Mutational analysis of a minibinder against a Spirosoma pentapeptide repeat protein

The target was a pentapeptide repeat-containing protein from Spirosoma, or possibly one domain of it. Its site lay in loops that mixed aromatic and aliphatic side chains with polar and acidic ones.

Target sequence: MHTFYLQTCDGDLIAEVSIAENSLTMAVQQAIDNNIDLSDADFQGKNLDSLLAAGAQLNRANFSQSSLVGADFSGAQLKDTSFAYADLTGAIFSNSSLNLLTDFTGSIMMNTIYETG

Starting 75-residue minibinder: QSIPREEAFAILGDQMKFLHGVAKAFKLEVKEDQVKEQLFRYLKNFAKSPEEARRLVEEFAKTEEYKKILEEMKQ

Computed backbone of the complex, before any changes:
């Protein structure tokens, strides 16, 4: 078993996730599947390629400098979330909830899907 | 290390055009306070201090360039 500690940017514990795989992506995915509120979560610089984050609560989360190739954020709450300098190649944002403070500065957005419906 | 005003304004203008592209791609409502906050967060990476970055953003916001781009973003 591998244990992952999902924390806010201030170091506060959001969730402790224990899974068989040594994969942060799978741990975060399990938290999302259990409807854990990941608002303010710190994922800076992490490899989260192919993350299934549909409908996830991720307002103000920090994905800056992360790898999110092929990640699915369909319907996610992403207001004030940072993707600065992240690799969003092939990522999906269909029907996601974001605002102008959602930060895409310097990100790679090749083949990224933006549109609702 | 201080950033010359002209260089700061060029950086802010380019970032504002980037924000315009993001707002159009995601069909986002453009609120001026959010534009300024994004400009501040970006300029902070180049300025001597957060206070200098905030002041330069407010100075840029008085320019014709800023007003023109902001109007285009809201269309």

All structures and binding changes reported here were computed predictions, not measurements.

In the starting complex, binder helix 1 lay against target Phe104, Thr105 and Tyr114, with its Phe26 also reaching target Phe93, Leu98 and Met109. The binder's following loop and helix 2 met the target mainly around Leu100 and Leu101. Each mutant was made by altering the binder that was then the running best.

(1) Mutating alanine 25 to phenylalanine, phenylalanine 26 to leucine and lysine 31 to arginine made predicted affinity fall sharply. Leu26 kept target Leu98, Phe104 and Tyr114 and added a backbone hydrogen bond to the last, but no longer reached Phe93 or Met109. Positions 25 and 31 kept their partners, so reduced packing at 26 was the likeliest cause.

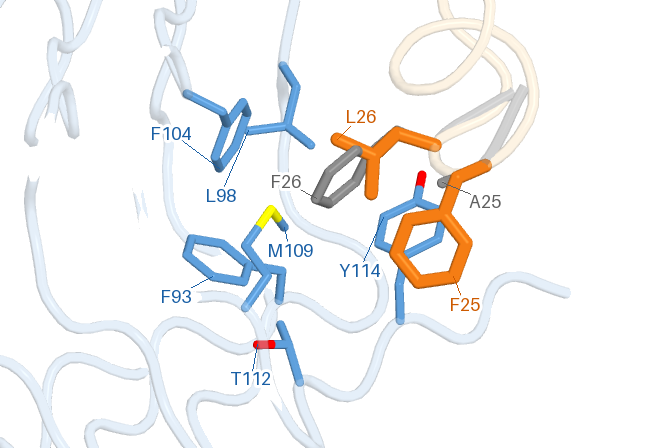
Phenylalanine 26 to leucine and alanine 25 to phenylalanine, with old side chains in gray, new ones in orange and target residues, including Phe93, Phe104 and Tyr114, in blue. These views use one predicted model apiece and draw its polar contacts as dashes; the text follows the consensus of the predictions, so the two can differ.

(2) With valine 22 to phenylalanine and leucine 28 to phenylalanine, predicted affinity fell steeply. Val22 had rested on target Phe104, and the loop residue Leu28 on target Leu98, Asn99 and Leu100. The mutant could not be placed reliably, perhaps because one or both rings were too bulky.

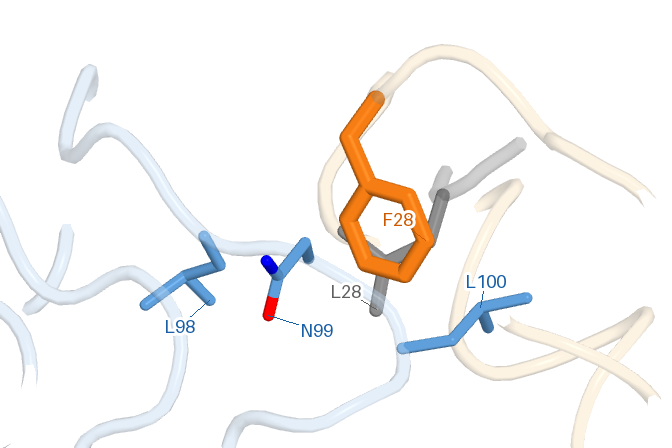
Leucine 28 to phenylalanine, beside target Leu98, Asn99 and Leu100.

(3) Alanine 25 to methionine and tyrosine 42 to lysine left predicted affinity about level. Met25 lay against target Tyr114 as alanine had, while Lys42 in helix 2 only grazed target Thr105, where tyrosine had packed. The mutations may have been neutral or offsetting, and neither was kept.

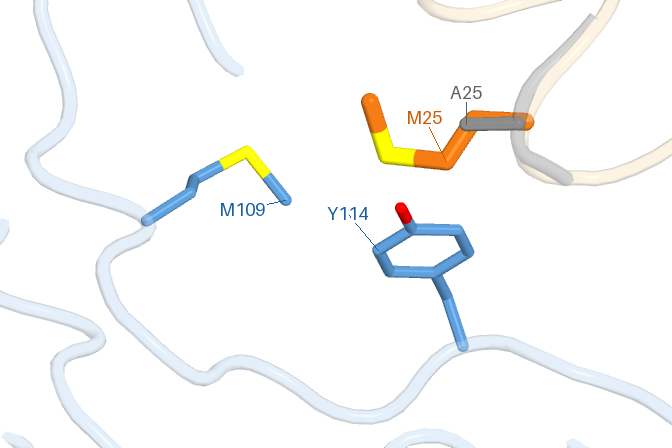
Alanine 25 to methionine, near target Met109 and Tyr114.

(4) The mutant combining valine 22 to asparagine, glutamine 34 to histidine and glutamine 38 to tyrosine fell in predicted affinity. Polar Asn22 scarcely reached target Phe104. Tyr38 exchanged hydrogen bonds to the target backbone for one to Thr105, from which binder Gln15 and Tyr42 disengaged. New contacts, including His34 with target Asn99, apparently did not compensate.

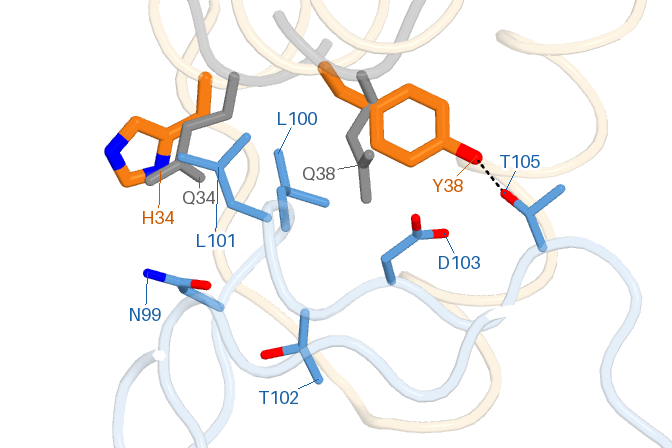
Glutamine 38 to tyrosine and glutamine 34 to histidine, with target Asn99, Leu100, Leu101 and Thr105.

(5) With alanine 25 to leucine and glutamine 34 to glutamate, predicted affinity rose, and this mutant became the running best. Position 25 still met target Tyr114, and position 34 target Leu100 and Leu101, while binder Arg41 gained a salt bridge to target Asp80. That charge pair, or fuller coverage of the tyrosine ring by leucine, may have helped, but neither mutation was tested alone.

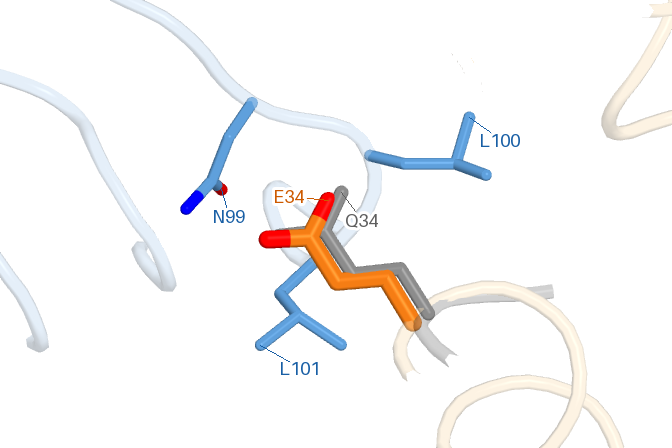
Glutamine 34 to glutamate, beside target Asn99, Leu100 and Leu101.

(6) Phenylalanine 26 to glutamine and valine 35 to leucine produced a large fall in predicted affinity, and no dependable binding arrangement emerged. A polar amide probably substituted poorly for the ring among target Phe93, Leu98, Phe104, Met109 and Tyr114, although enlarging Val35 against target Leu100 could also have contributed.

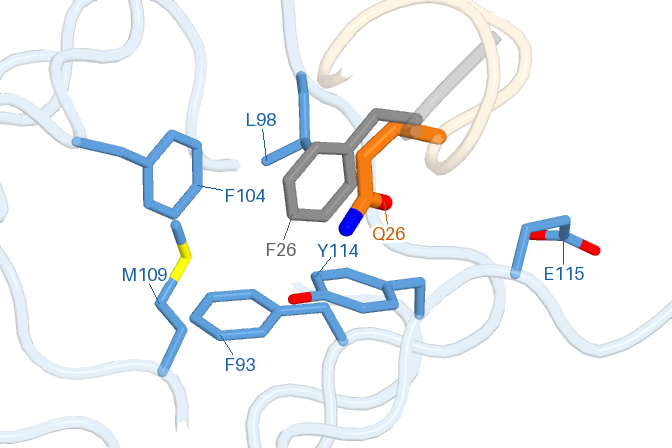
Phenylalanine 26 to glutamine, with target Phe93, Leu98, Phe104, Met109 and Tyr114.

(7) After leucine 25 to valine, phenylalanine 26 to valine and glutamine 38 to histidine, predicted affinity fell sharply. The binder's position became uncertain, so new contacts could not be assigned. Valine is short and a poor helix former, and plausibly could not fill the space Phe26 had occupied between target Phe104 and Tyr114.

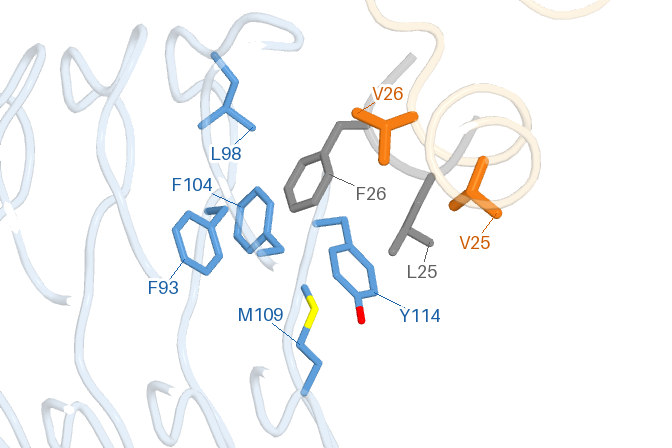
Phenylalanine 26 to valine and leucine 25 to valine, overlaid on the earlier design's pose near target Phe104, Met109 and Tyr114.

(8) Mutating phenylalanine 18 to glutamate and leucine 25 to alanine made predicted affinity fall. Phe18 in helix 1 had covered target Phe104 and Thr105, whereas Glu18 found no lasting partner. Ala25 still touched target Tyr114, but binder Val35 left target Leu100. Replacing an aromatic contact with a charge probably mattered, though the smaller residue at 25 may have shared the cost.

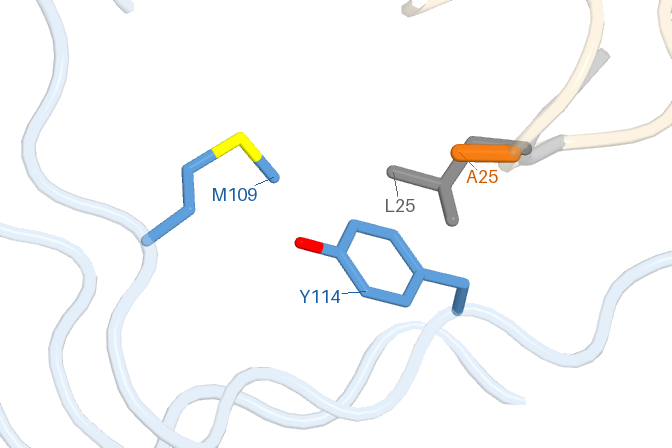
Leucine 25 to alanine, near target Met109 and Tyr114.

(9) For leucine 25 to alanine paired with glutamine 38 to lysine, predicted affinity fell. Lys38 formed a salt bridge with target Asp103 but gave up glutamine's contacts with target Leu100 and Leu101. Binder Gln15 and Val35 also lost their partners, while Val30 gained target Leu100. The new charge pair evidently did not outweigh the combined losses.

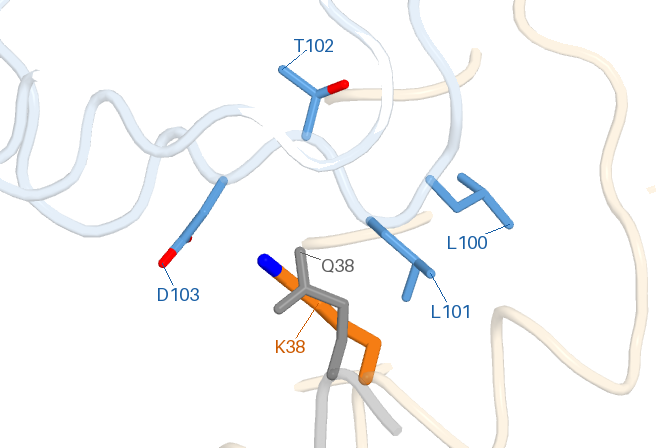
Glutamine 38 to lysine, with target Leu100, Leu101 and Asp103.

(10) Phenylalanine 18 to histidine, glutamate 34 to glutamine and valine 35 to tyrosine brought a steep fall in predicted affinity. No reliable complex was obtained. Histidine may have been too polar for target Phe104, or tyrosine too large for the space beside target Leu100.

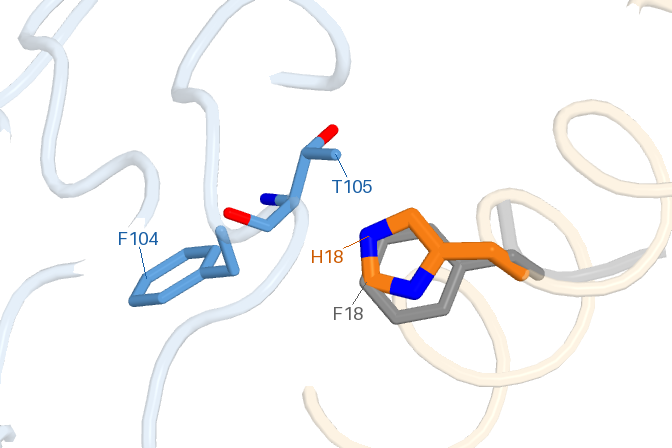
Phenylalanine 18 to histidine, beside target Phe104 and Thr105.

(11) With phenylalanine 18 to asparagine and lysine 27 to tyrosine, predicted affinity fell. Asn18 lost the packing on target Phe104 and Thr105, and binder Val35 and Gln38 released target Leu100. Tyr27 in the loop did settle against target Glu115, and Arg41 against target Leu101. As in mutants 8 and 10, the result suggested that position 18 needed a large nonpolar surface.

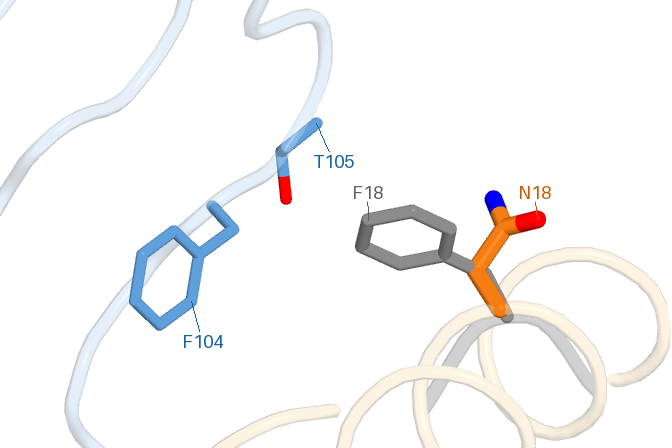
Phenylalanine 18 to asparagine, beside target Phe104 and Thr105.

(12) Glutamine 15 to glutamate and leucine 28 to isoleucine led to a fall in predicted affinity. Glu15 kept the hydrogen bond to target Thr105, and Ile28 still met target Leu98, Asn99 and Leu100. A hydrogen bond to the Leu100 backbone passed from binder Gln38 to Glu34. These similar contacts did not explain the decline.

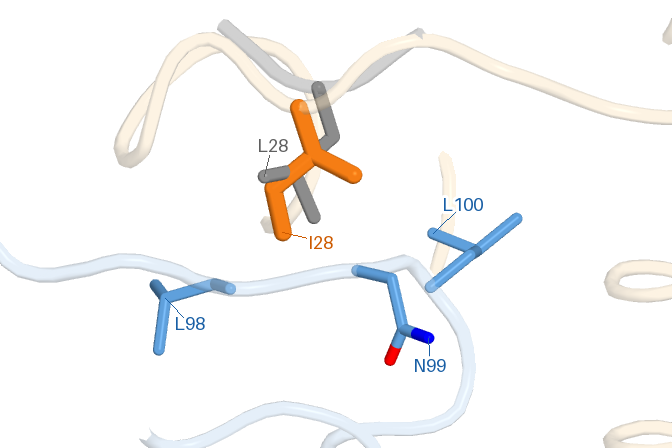
Leucine 28 to isoleucine, with target Leu98, Asn99 and Leu100.

(13) The single mutation glycine 13 to tyrosine left predicted affinity essentially unchanged and was not carried forward. Neither residue at this helix 1 position engaged the target consistently, so the added ring presumably had nothing to bind.

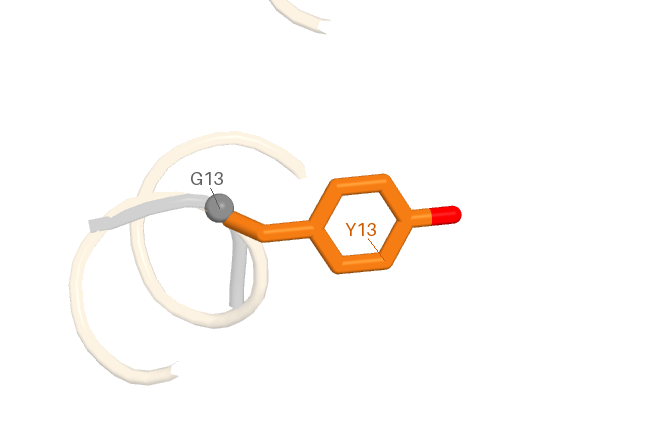
Glycine 13 to tyrosine, with no target residue near enough to be drawn.

(14) The single mutation glutamine 38 to methionine made predicted affinity rise, giving a new running best. Met38 in helix 2 gave up the hydrogen bond to the target Leu100 backbone, kept target Leu101 and added packing against target Asp103. A flexible, uncharged, nonpolar chain appeared to suit this surface better than an amide, which must shed water to form its hydrogen bond.

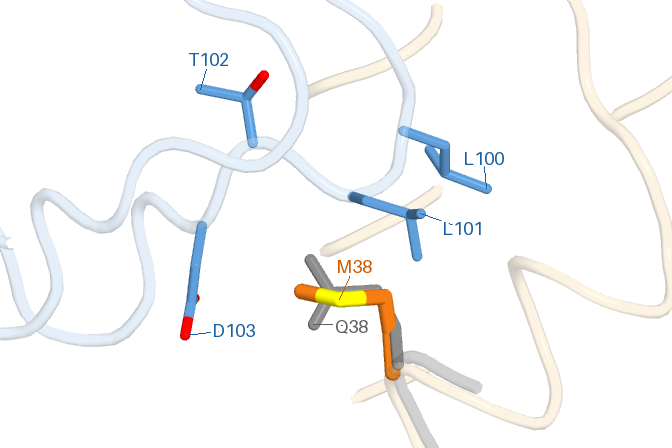
Glutamine 38 to methionine, with target Leu100, Leu101 and Asp103.

(15) When glutamine 15 to asparagine, valine 22 to methionine and glutamate 37 to lysine were combined, predicted affinity fell sharply. The shorter Asn15 no longer reached target Thr105, and binder Arg41 lost its salt bridge to target Asp80, possibly because of the nearby charge reversal. Met22 and Lys37 retained target Phe104 and Leu101, respectively. New contacts from binder Leu19 and Phe26 apparently fell short of compensating.

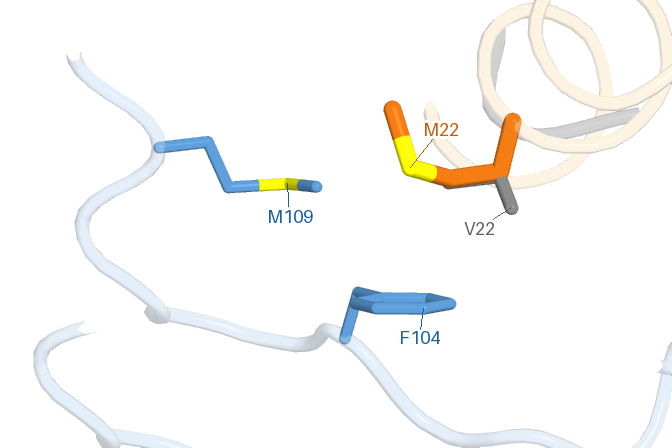
Valine 22 to methionine, near target Phe104 and Met109.

(16) The mutant carrying alanine 23 to valine and tyrosine 42 to histidine showed a fall in predicted affinity. Position 23 remained at the fringe of target Leu100, and His42 lost most of the contact with target Thr105. A similar loss had been tolerated in mutant 3, so the contacts left the cause unresolved.

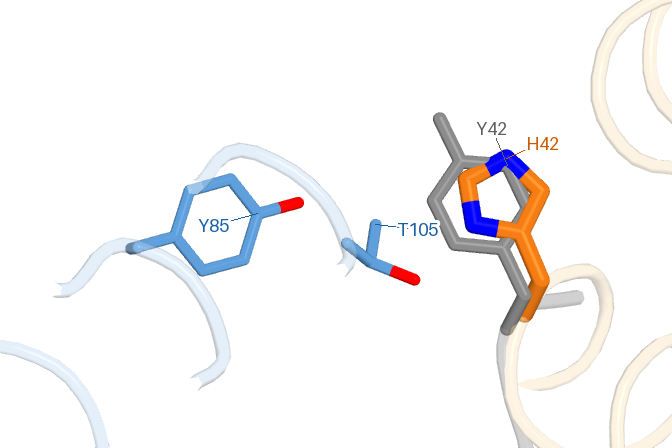
Tyrosine 42 to histidine, near target Tyr85 and Thr105.

(17) After glutamine 15 to tyrosine, methionine 16 to leucine and leucine 25 to tyrosine, predicted affinity rose, and all three entered the running best. Tyr15 kept the hydrogen bond to target Thr105 and added packing there. Tyr25 retained target Tyr114, reached Met109 and hydrogen-bonded to both the backbone and side chain of Thr112. Binder Phe26 gained a backbone hydrogen bond to target Tyr114, while Leu16 stayed off the interface. The tyrosines, each pairing a ring with a hydroxyl, were the likeliest contributors, though neither was isolated.

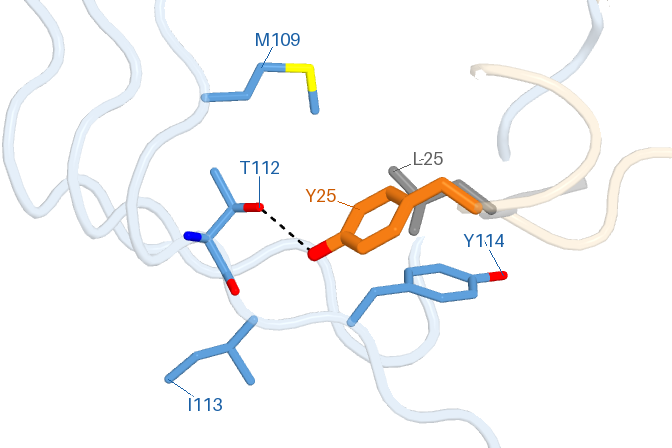
Leucine 25 to tyrosine, with target Met109, Thr112, Ile113 and Tyr114.

(18) Phenylalanine 18 to aspartate and phenylalanine 26 to glutamine caused predicted affinity to fall steeply, leaving no trustworthy binding orientation. Both rings had rested on target Phe104, and their polar replacements probably could not cover it or the hydrophobic residues around it.

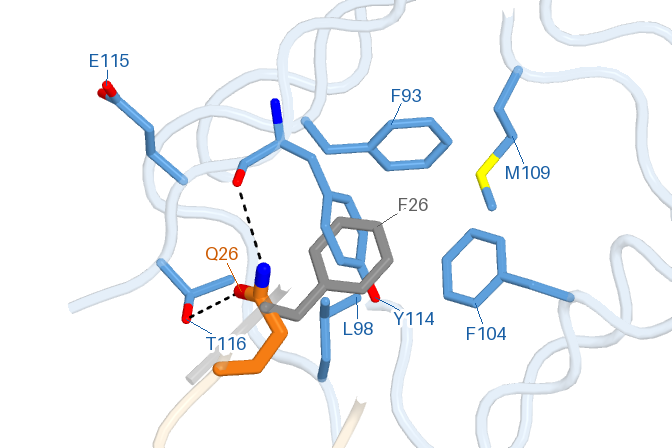
Phenylalanine 26 to glutamine, among target Phe93, Leu98, Phe104, Met109 and Tyr114.

(19) With leucine 19 to lysine, leucine 28 to glutamine and arginine 41 to methionine, the fall in predicted affinity was large, and the complex was poorly defined. The mutations put polar groups near target Leu98 and Leu100 and removed the charge that had paired with target Asp80. Any of these changes could have been responsible.

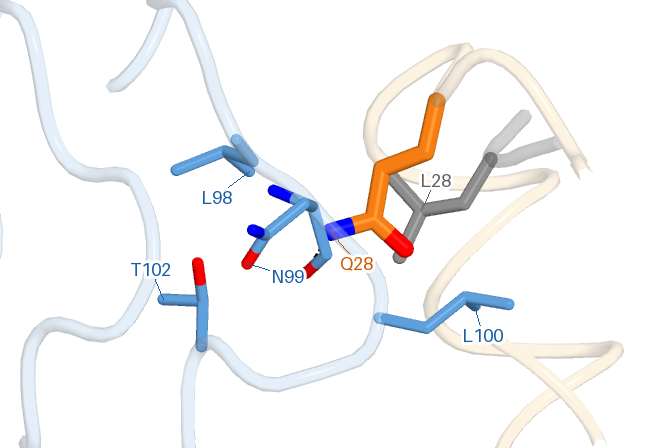
Leucine 28 to glutamine, beside target Leu98, Asn99 and Leu100.

Mutant 17 was the best overall, with predicted affinity far above that of the starting design. Its net mutations were glutamine 15 to tyrosine, methionine 16 to leucine, alanine 25 to tyrosine, glutamine 34 to glutamate and glutamine 38 to methionine.

Final sequence: QSIPREEAFAILGDYLKFLHGVAKYFKLEVKEDEVKEMLFRYLKNFAKSPEEARRLVEEFAKTEEYKKILEEMKQ

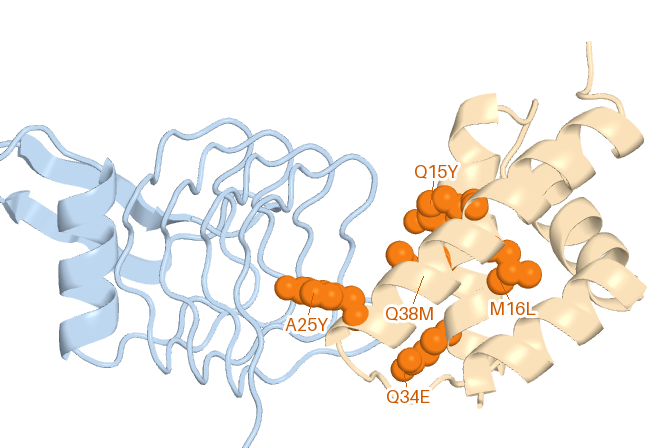
The whole final complex, with the target in pale blue, the binder in pale orange and side chains that differ from the start as orange spheres.

The predictions favored a binder with a hydrophobic center: phenylalanine at 26 among target Phe93, Leu98, Phe104, Met109 and Tyr114, phenylalanine at 18 over target Phe104 and Thr105, and compact aliphatic residues at 22, 28 and 35. Around that center, they favored tyrosines at 15 and 25 that both packed and hydrogen-bonded, methionine at 38 against target Leu101 and Asp103, and arginine at 41 opposite target Asp80. Only the gain at 38 was traced to a single mutation, and the contributions of binder Leu16 and Glu34 remained uncertain. On the evidence of combined mutations, the changes to avoid were smaller or polar residues at 18 and 26, bulkier or polar ones at 22 and 28, and larger ones at 35.